The surface that the binder covers runs across the strands of a sheet, over neighboring loops and onto several helices, mixing nonpolar side chains with charged ones and exposed backbone. It belongs to a CYTH domain-containing protein from Sulfuriferula, and the binder is a 73-residue minibinder that lays two helices against it.

Target sequence: MTMTTEIELKLKIDPADVNLLLQQPVLIAAGEPHRRLLVSRYFDTPALELMARHAALRVRRIGQQWIQTVKIGGTAVNGLHTRPEWEIPVPDDQPHPELFTEPAVRAVLQEHITSRLQAVFQTEFWRSTWLIDFHDSRIEVALDQGEVGSLRRSEPICEVELELKSGNAEALTALADLLSRHIALMPDSVSKAQRGYALYRAQHAISS

Starting binder sequence: MRSRDDDDEESQEFLELLYAMAAEYWDEHGDDPEGEERYEELLEAIQEFLKAIVKGDVDPDEFREEFEELLDE

Computed backbone of the complex, before any changes:
């Protein structure tokens, strides 16, 4: 339905340091986090044609709702990710690419791609979120804990995302610096989708 | 005379067009290494434009001209 531009700073955190994060005054002042289980499946063709054009298609379960998301492009420099995304509710856990009407998405999701979509990897993680006001900006802090997997291989997810909801992107860096005074937070320019594709390719690309 | 909401809608429609033009370029040239490299340049240009929109430092008409030149190269 609607395109939004995601601007976020992604940081790796050691699982052993999560309790230190939860004790940070800026998060304590924000109150109890909102916590949700996010289960996502990512779809592409056997030849990974969406990945090749720097796109990703996923269907994510949140509670009783399924959300279909397309992301196109996106770069990350020192953990700062900027990319557009298109989202629309869907009725089930399968892709419904025809529901997107936006020209950018229609140009990527052509019939020769959509007729051959298959699940290629999945993520499953708990997301804890705090919404804070910091340096004239509104920032959503997310702690993601879970895993990304493809077939029989998986990797842990343990990361912090600082997403700009309004204001200036410089506030993201400033908040990361504040949190990093006592916690090793490492900028991470590799997205969850890139990790999932790497797992898939390690298990499937050789057999093609 | 134009409201902020009208400017935001036009910027989003323009971004939609830019991504659609890049996808068309990929369809025609993506099987060639030079075409793949150019496609990545097109995406990078759009992303720099996105950053400029967030900062409010954008001239859409100037960017459009630069982008169309990149498509023709």
């Amino acid at each position: 339905m609607t395109m939004t531009t995601e601007i976020e700073l992604k940081l790796k955190i050691d699982p052993a340091d999560v309790n230190l994060l939860l004790q940070q005054p800026v998060l304590i002042a924000a109150g109890e986090p909102h916590r949700r289980l996010l289960v996502s499946r990512y779809f592409d063709t056997p030849a990974l044609e969406l990945m090749a054009r720097h796109a990703a298609l996923r269907v994510r379960r949140i509670g009783q709702q399924w959300i279909q998301t397309v992301k196109i492009g996106g770069t990350a420099v020192n953990g700062l990710h900027t990319r557009p995304e298109w989202e629309i509710p869907v009725p089930d856990d399968q892709p419904h690419p025809e529901l997107f009407t936006e020209p950018a998405v229609r140009a990527v999701l052509q019939e020769h791609i959509t007729s051959r979509l298959q699940a290629v990897f999945q993520t499953e993680f708990w997301r804890s979120t705090w919404l804070i006001d910091f340096h004239d900006s509104r920032i959503e802090v997310a702690l993601d804990q879970g895993e990304v997997g493809s077939l029989r291989r998986s990797e842990p997810i343990c990361e912090v995302e600082l997403e700009l909801k309004s204001g200036n992107a410089e506030a993201l860096t400033a908040l990361a610096d504040l949190l990093s005074r006592h916690i090793a937070l490492m900028p991470d320019s590799v997205s969850k989708a890139q990790r999932g594709y790497a797992l898939y390719r390690a298990q499937h690309a050789i057999s093609s | 005379m134009r409201s902020r909401d009208d400017d935001d809608e036009e910027s989003q429609e323009f971004l939609e067009l830019l991504y659609a033009m890049a996808a068309e370029y990929w369809d025609e040239h993506g099987d060639d290494p030079e075409g793949e490299e150019r496609y990545e340049e097109l995406l990078e240009a759009i992303q720099e434009f996105l950053k400029a929109i967030v900062k409010g430092d954008v001239d859409p008409d100037e960017f459009r001209e630069e982008f169309e030149e990149l498509l023709d190269e």

Every structure here is generated by a model, and every effect on binding is predicted from those structures rather than measured. Each trial makes one or more substitutions in the running best, initially the starting binder, and is compared with it.

Trial 1 makes E16M+Y19E+D27Y in the binder's first helix. E16 hydrogen-bonds to target W86 and the backbone of A104, Y19 rests on target I72, P84 and W86, and D27 forms a salt bridge with target R53 and a hydrogen bond with Q110. Is predicted binding increased, decreased or unchanged?

Result: Greatly decreased. The model cannot place this variant reliably, so its contacts are unknown. Putting a charge on a nonpolar patch and removing the acid beside target R53 are both plausible costs, but the trial cannot separate the substitutions.

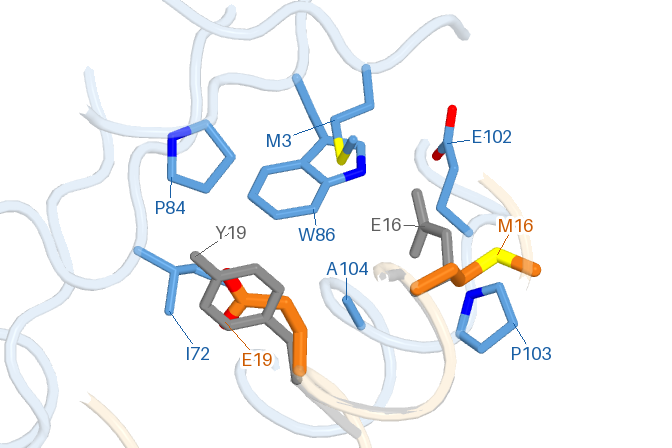
Y19E and E16M laid onto the earlier pose near target I72, P84, W86 and E102, with old side chains gray, new ones orange and target residues blue. Each close-up shows one of several predicted models, with close polar atoms joined by dashes; some don't hold up in repeat predictions, and the text doesn't count them.

Trial 2 makes E40H in the second helix, where the glutamate only grazes target loop residue H54. Would E40H be expected to disrupt binding?

Result: Yes, predicted binding is severely disrupted, and no dependable pose emerges. So light a contact does not explain so large a loss, though the negative charge may matter.

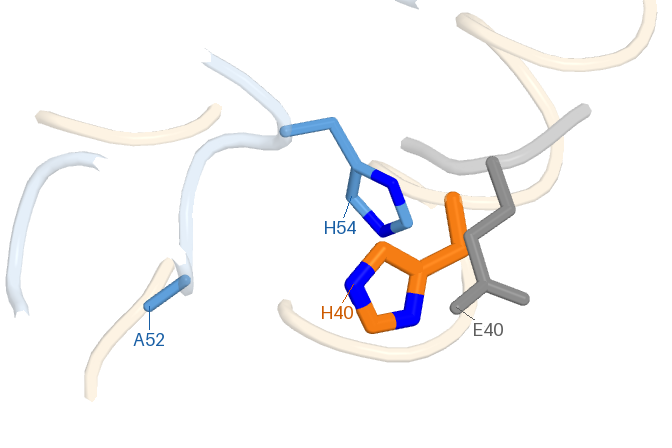
E40H beside target A52 and H54.

Trial 3 makes L43M, replacing a second-helix leucine that lies against target H54. If your budget covers only variants predicted to improve binding, does L43M qualify?

Result: It doesn't; predicted binding drops steeply, and the binder's placement becomes uncertain. In this sequence context, flexible methionine may support the contact less well than branched leucine.

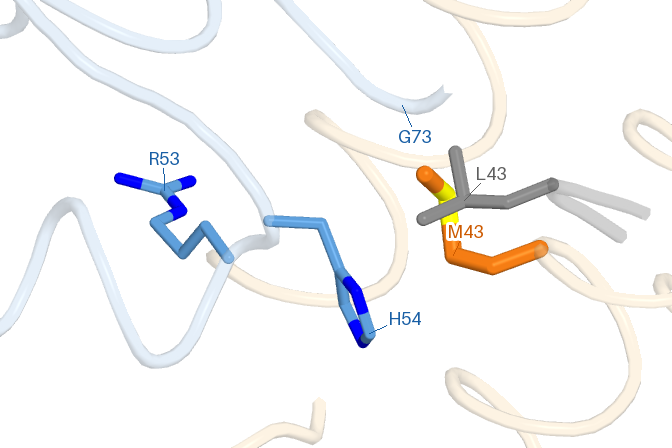
L43M with target R53, H54 and G73.

Trial 4 makes W26Y in the first helix, where tryptophan leans on the target's helical residues A52 and R53. Does modelled binding rise, fall or stay level?

Result: It rises, and W26Y is carried forward in the running best. Tyrosine touches the same residues, so the contacts do not explain the gain. A smaller aromatic ring with a polar tip may sit more comfortably beside the arginine.

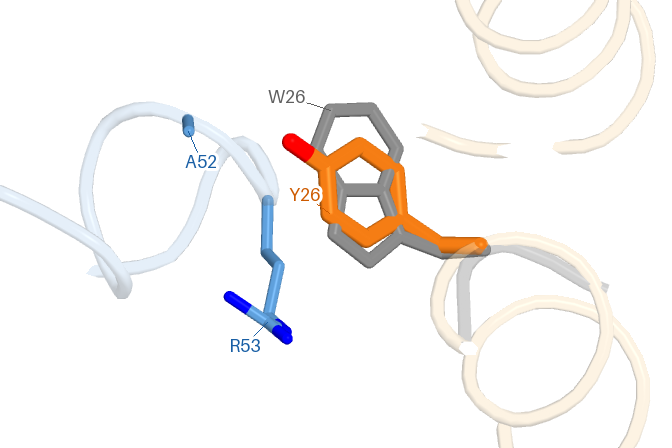
W26Y with target A52 and R53.

Trial 5 makes A20Y, enlarging a first-helix alanine that touches P103 on a target helix. Would this disrupt the predicted binding?

Result: Yes, it is predicted to weaken, and the running best stands. Y20 reaches target P103, A104 and A107, but binder E16 loses its contact with target P103 and its bond to the A104 backbone, while binder Y19 also parts from A104. The ring seems to win its place at its neighbors' expense.

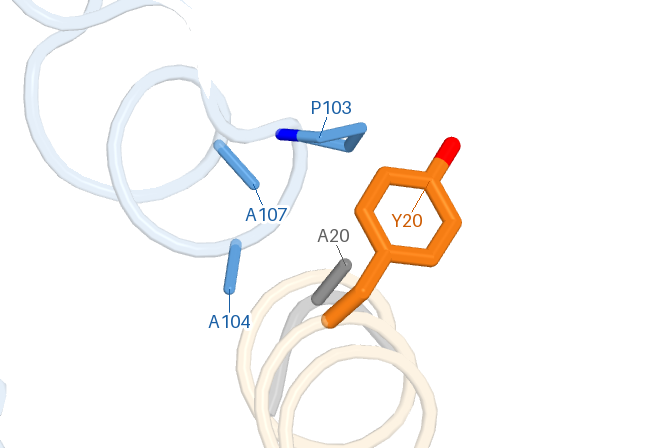
A20Y with target P103, A104 and A107.

Trial 6 makes Q12I+A20D+Y26E+Y39M. In the first helix, Q12 brushes target M3, A20 touches target P103, and Y26 lies on target A52 and R53. In the second, Y39 contacts target R53 and H54 and hydrogen-bonds to the R53 backbone. Does this set earn a place in a budget reserved for predicted gains?

Result: It doesn't; computed binding falls sharply, with no trustworthy pose. Removing both aromatic rings around target R53 may contribute, though no single substitution can be blamed.

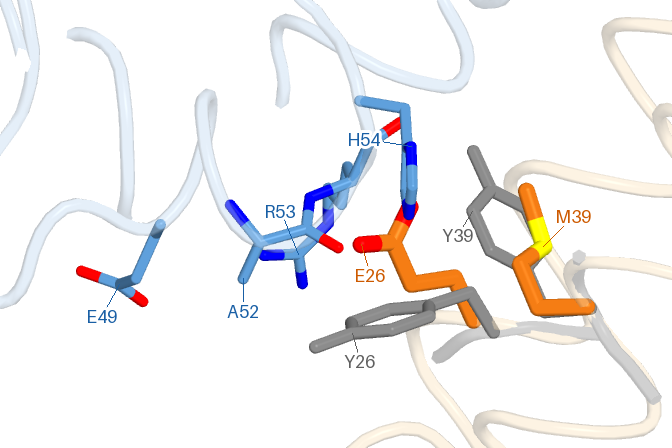
Y26E and Y39M laid onto the earlier pose near target A52, R53 and H54.

Trial 7 makes E10A+A20Y+E24V+L43M. The first-helix glutamates E10 and E24 have no lasting contact with the target, while A20 touches target P103 and L43 touches target H54. Would you class predicted binding as increased, decreased or unchanged?

Result: Increased, and all four substitutions join the running best. The pose shifts, with Y20 covering target P103, A104 and A107 and M43 against target H54. Binder Y19 gains contact with target G73 and a hydrogen bond to the G74 backbone, while binder E16 trades target E102, P103 and A104 for M3.

A20Y and L43M each lower predicted binding alone, so their effects evidently depend on context. The shifted pose may accommodate them better, but its cause is not isolated, and binder A10 and V24 still make no steady contact.

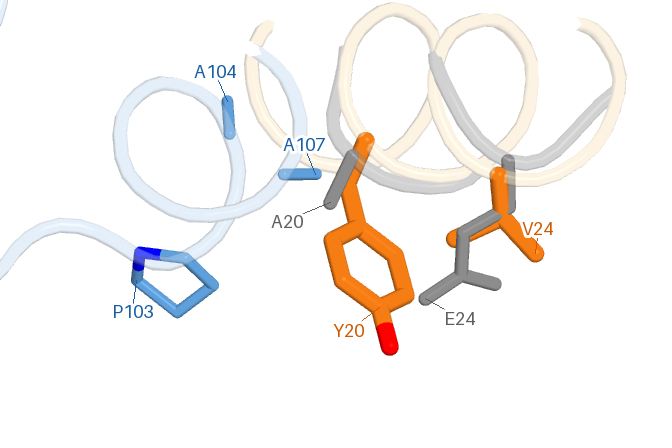
A20Y and E24V with target P103, A104 and A107.

Trial 8 makes Q12E+L15A+E40R+L50M. On the first helix, Q12 and L15 both lie against target M3. On the second, E40 now hydrogen-bonds to target H54, and L50 sits on target G74, T82 and P84. Would these changes be expected to disrupt binding?

Result: Yes, the predicted loss is large. E12 keeps target M3 and adds a hydrogen bond to T5, but A15 hardly reaches M3. R40 touches target H54 without the hydrogen bond, M50 moves to target T5, and binder Y19 loses target G73 and G74. These losses probably outweigh the additions, which include binder Y39 on target H54 and binder M43 on target I72.

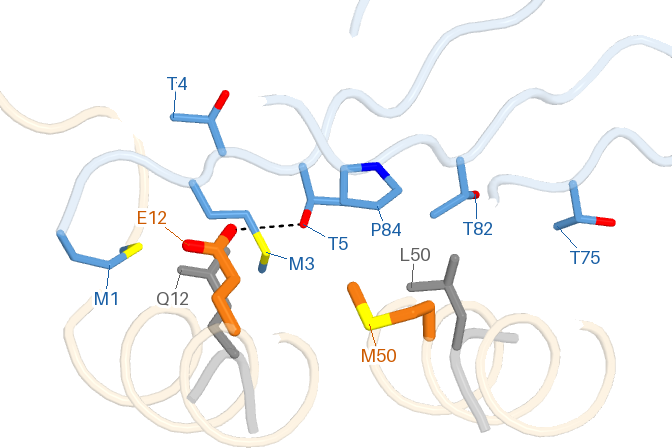
L50M and Q12E with target M3, T5, T82 and P84.

Trial 9 makes R4G+Q12W+D27Q+Y39W. R4, early in the first helix, has no steady partner on the target. Q12 touches target M3, D27 hydrogen-bonds to target Q110, and Y39 bonds to the backbone of target R53. With funds only for predicted improvements, would you order this variant?

Result: No; predicted binding goes far down, and the model settles on no clear pose. Tryptophan lacks the hydroxyl of binder Y39 and adds considerable bulk at position 12, either of which could be costly.

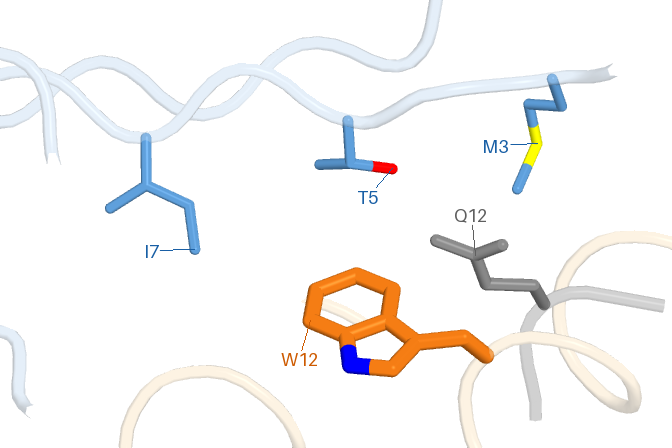
Q12W with target M3, T5 and I7.

Trial 10 makes M1G at the binder's N-terminus, a loop position without a persistent target contact. Is computed binding higher, lower or the same?

Result: About the same, so the running best is kept. Binder Q12 picks up a hydrogen bond to target T5, but glycine makes no steady contact either, suggesting that the terminus contributes little.

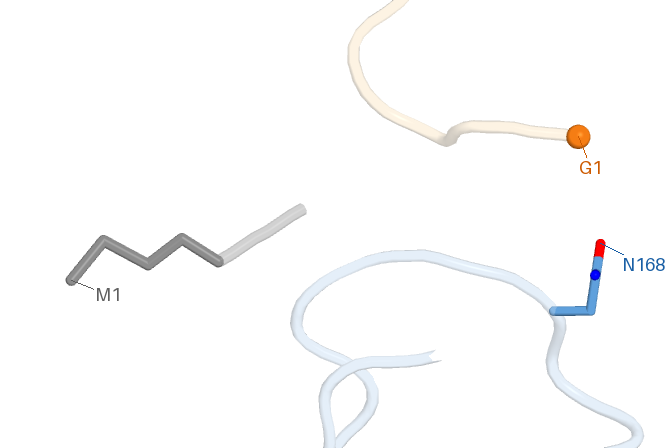
M1G with target N168, the old binder laid onto the new pose.

Trial 11 makes Y39T+Q47I+K51Y along the second helix. Y39 bonds to the backbone of target R53, Q47 bonds to the backbone of target G74 and touches T75, and K51 skims target T75 and V77. Would the model find binding disrupted?

Result: Yes, predicted binding is much weaker, and there is no reliable pose to inspect. Threonine is probably too short to reach where tyrosine does, and isoleucine's side chain cannot hydrogen-bond, although their shares in the loss are unknown.

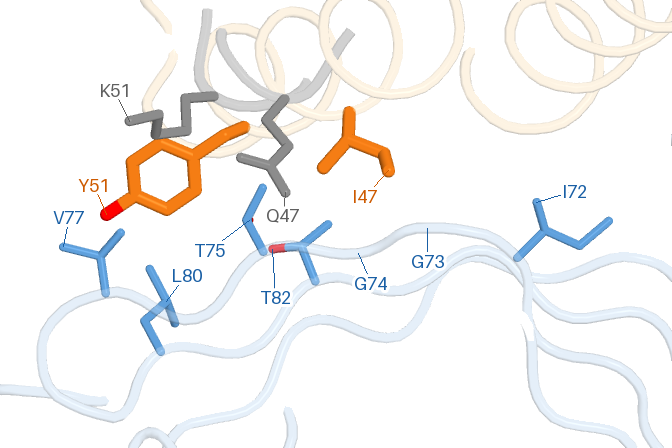
Q47I and K51Y with target G74, T75 and V77.

Trial 12 makes Y19F, removing the hydroxyl from a residue that contacts target I72, G73 and P84 and hydrogen-bonds to the G74 backbone. If only predicted gains are worth paying for, does Y19F qualify?

Result: It doesn't; predicted binding is essentially flat, and tyrosine stays. Phenylalanine keeps the packing without the hydrogen bond, which suggests that nonpolar contact is what matters on this part of the sheet.

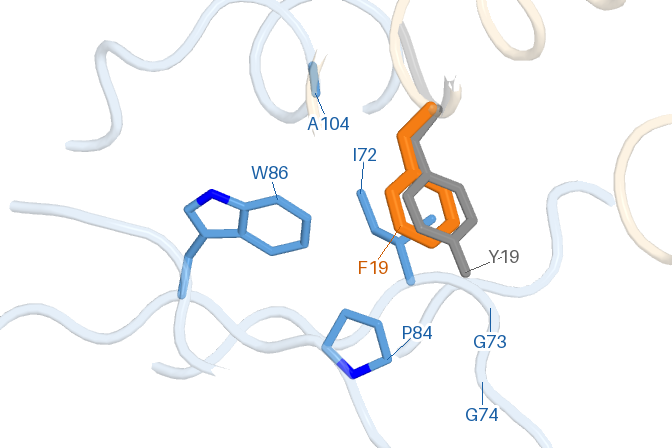
Y19F with target I72, G73, G74 and P84.

Trial 13 makes Y19M+D27E+Q47A. Y19 lies on target I72, G73 and P84, Q47 touches target T75, and both bond to the backbone of target G74. D27 hydrogen-bonds to target Q110. Does predicted binding increase, decrease or hold steady?

Result: It increases, and this variant becomes the running best. M19 fits against target I72, P84 and W86. E27 forms a salt bridge with target R53, touches Q110 and hydrogen-bonds to H112. A47 scarcely meets target G74 and T75, and binder E16 lets go of target W86. Glutamate's extra reach and methionine's nonpolar fit may offset the lost hydrogen bonds, but neither is tested alone.

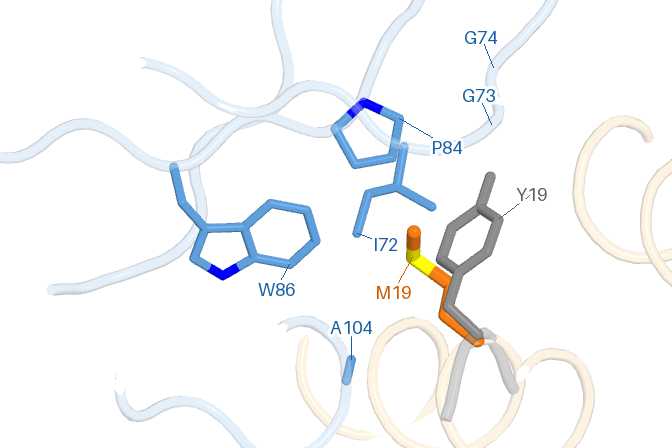
Y19M with target I72, P84 and W86.

Trial 14 makes R4F+L15K+E27R+K51A. R4 has no stable target contact, L15 rests on target M3, E27 engages target R53, Q110 and H112, and K51 grazes target T75. Would you expect this set to disrupt binding?

Result: Yes, modelled binding suffers heavily, and the variant cannot be placed with confidence. Likely contributors are repulsion between binder R27 and target R53, and a charged lysine facing the target's nonpolar M3.

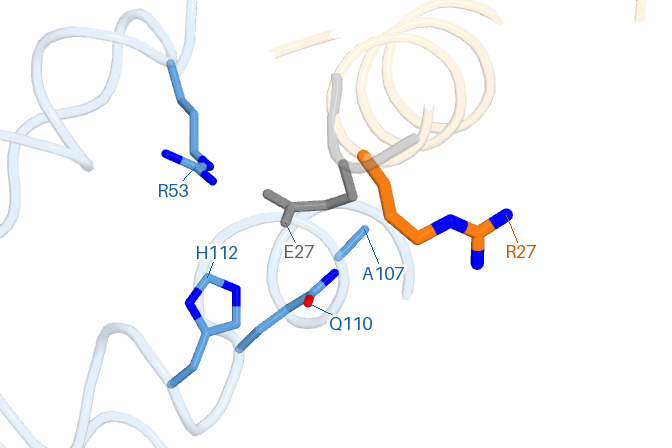
E27R laid onto the earlier pose near target R53, Q110 and H112.

Trial 15 makes Q12N+M19L+K51I. Q12 touches target M3, M19 spans target I72, P84 and W86, and K51 just reaches target T75. On a budget limited to predicted improvements, does this variant make the cut?

Result: It doesn't; predicted binding is about level, and the running best remains. N12 keeps target M3, while L19 retains only target P84. I51 settles against target T75, binder E16 regains target W86, and binder Y39 touches target H54, so gains and losses may cancel.

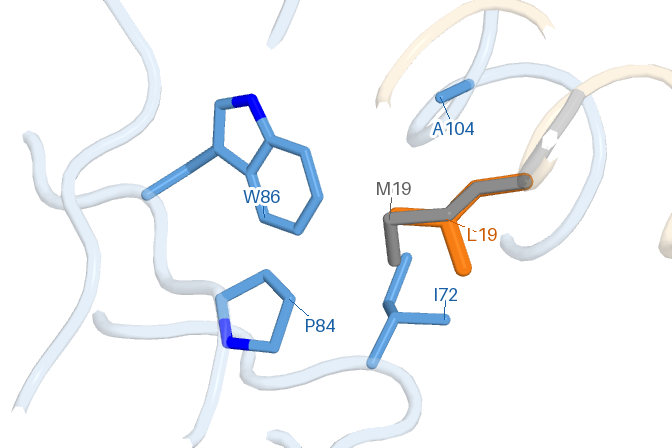
M19L with target I72, P84 and W86.

The overall best is the design from trial 13, which carries E10A+Y19M+A20Y+E24V+W26Y+D27E+L43M+Q47A. It is predicted to bind far better than the starting binder, and its interface is modelled with confidence.

Final binder sequence: MRSRDDDDEASQEFLELLMYMAAVYYEEHGDDPEGEERYEELMEAIAEFLKAIVKGDVDPDEFREEFEELLDE

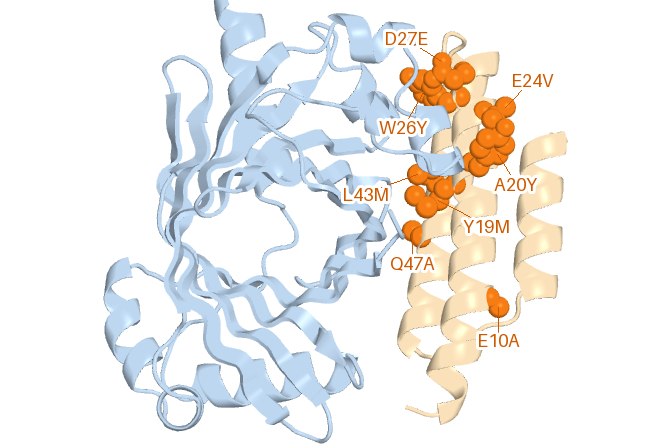
The whole final complex, with the target pale blue, the binder pale orange and side chains that differ from the start as orange spheres.

Against this target, the predictions favor aromatic and acidic side chains around R53 and H54. On the binder, that means tyrosine at 26, tyrosine at 39 to reach the backbone of target R53, glutamate at 27 to pair with its charge, and glutamate at 40 to hydrogen-bond to target H54. Single substitutions support the choices at 26 and 40, whereas the evidence for 27 and 39 comes from combinations.

Elsewhere, the predictions favor mostly nonpolar packing: binder L15 on target M3, methionine or an aromatic ring at binder 19 on target I72 and P84, binder L50 on target T82 and P84, and binder V54, never varied, on target I7. Binder Y20 on the target helix bearing P103, and binder M43 on target H54, are favored only as part of the set that includes E10A and E24V.

The changes to avoid are those seen in variants with large predicted losses: charges at binder 15 or 19, removal or reversal of the acids at 27 and 40, and replacement of the tyrosine at 39. Because the pose can shift, judge each substitution in the sequence that will carry it.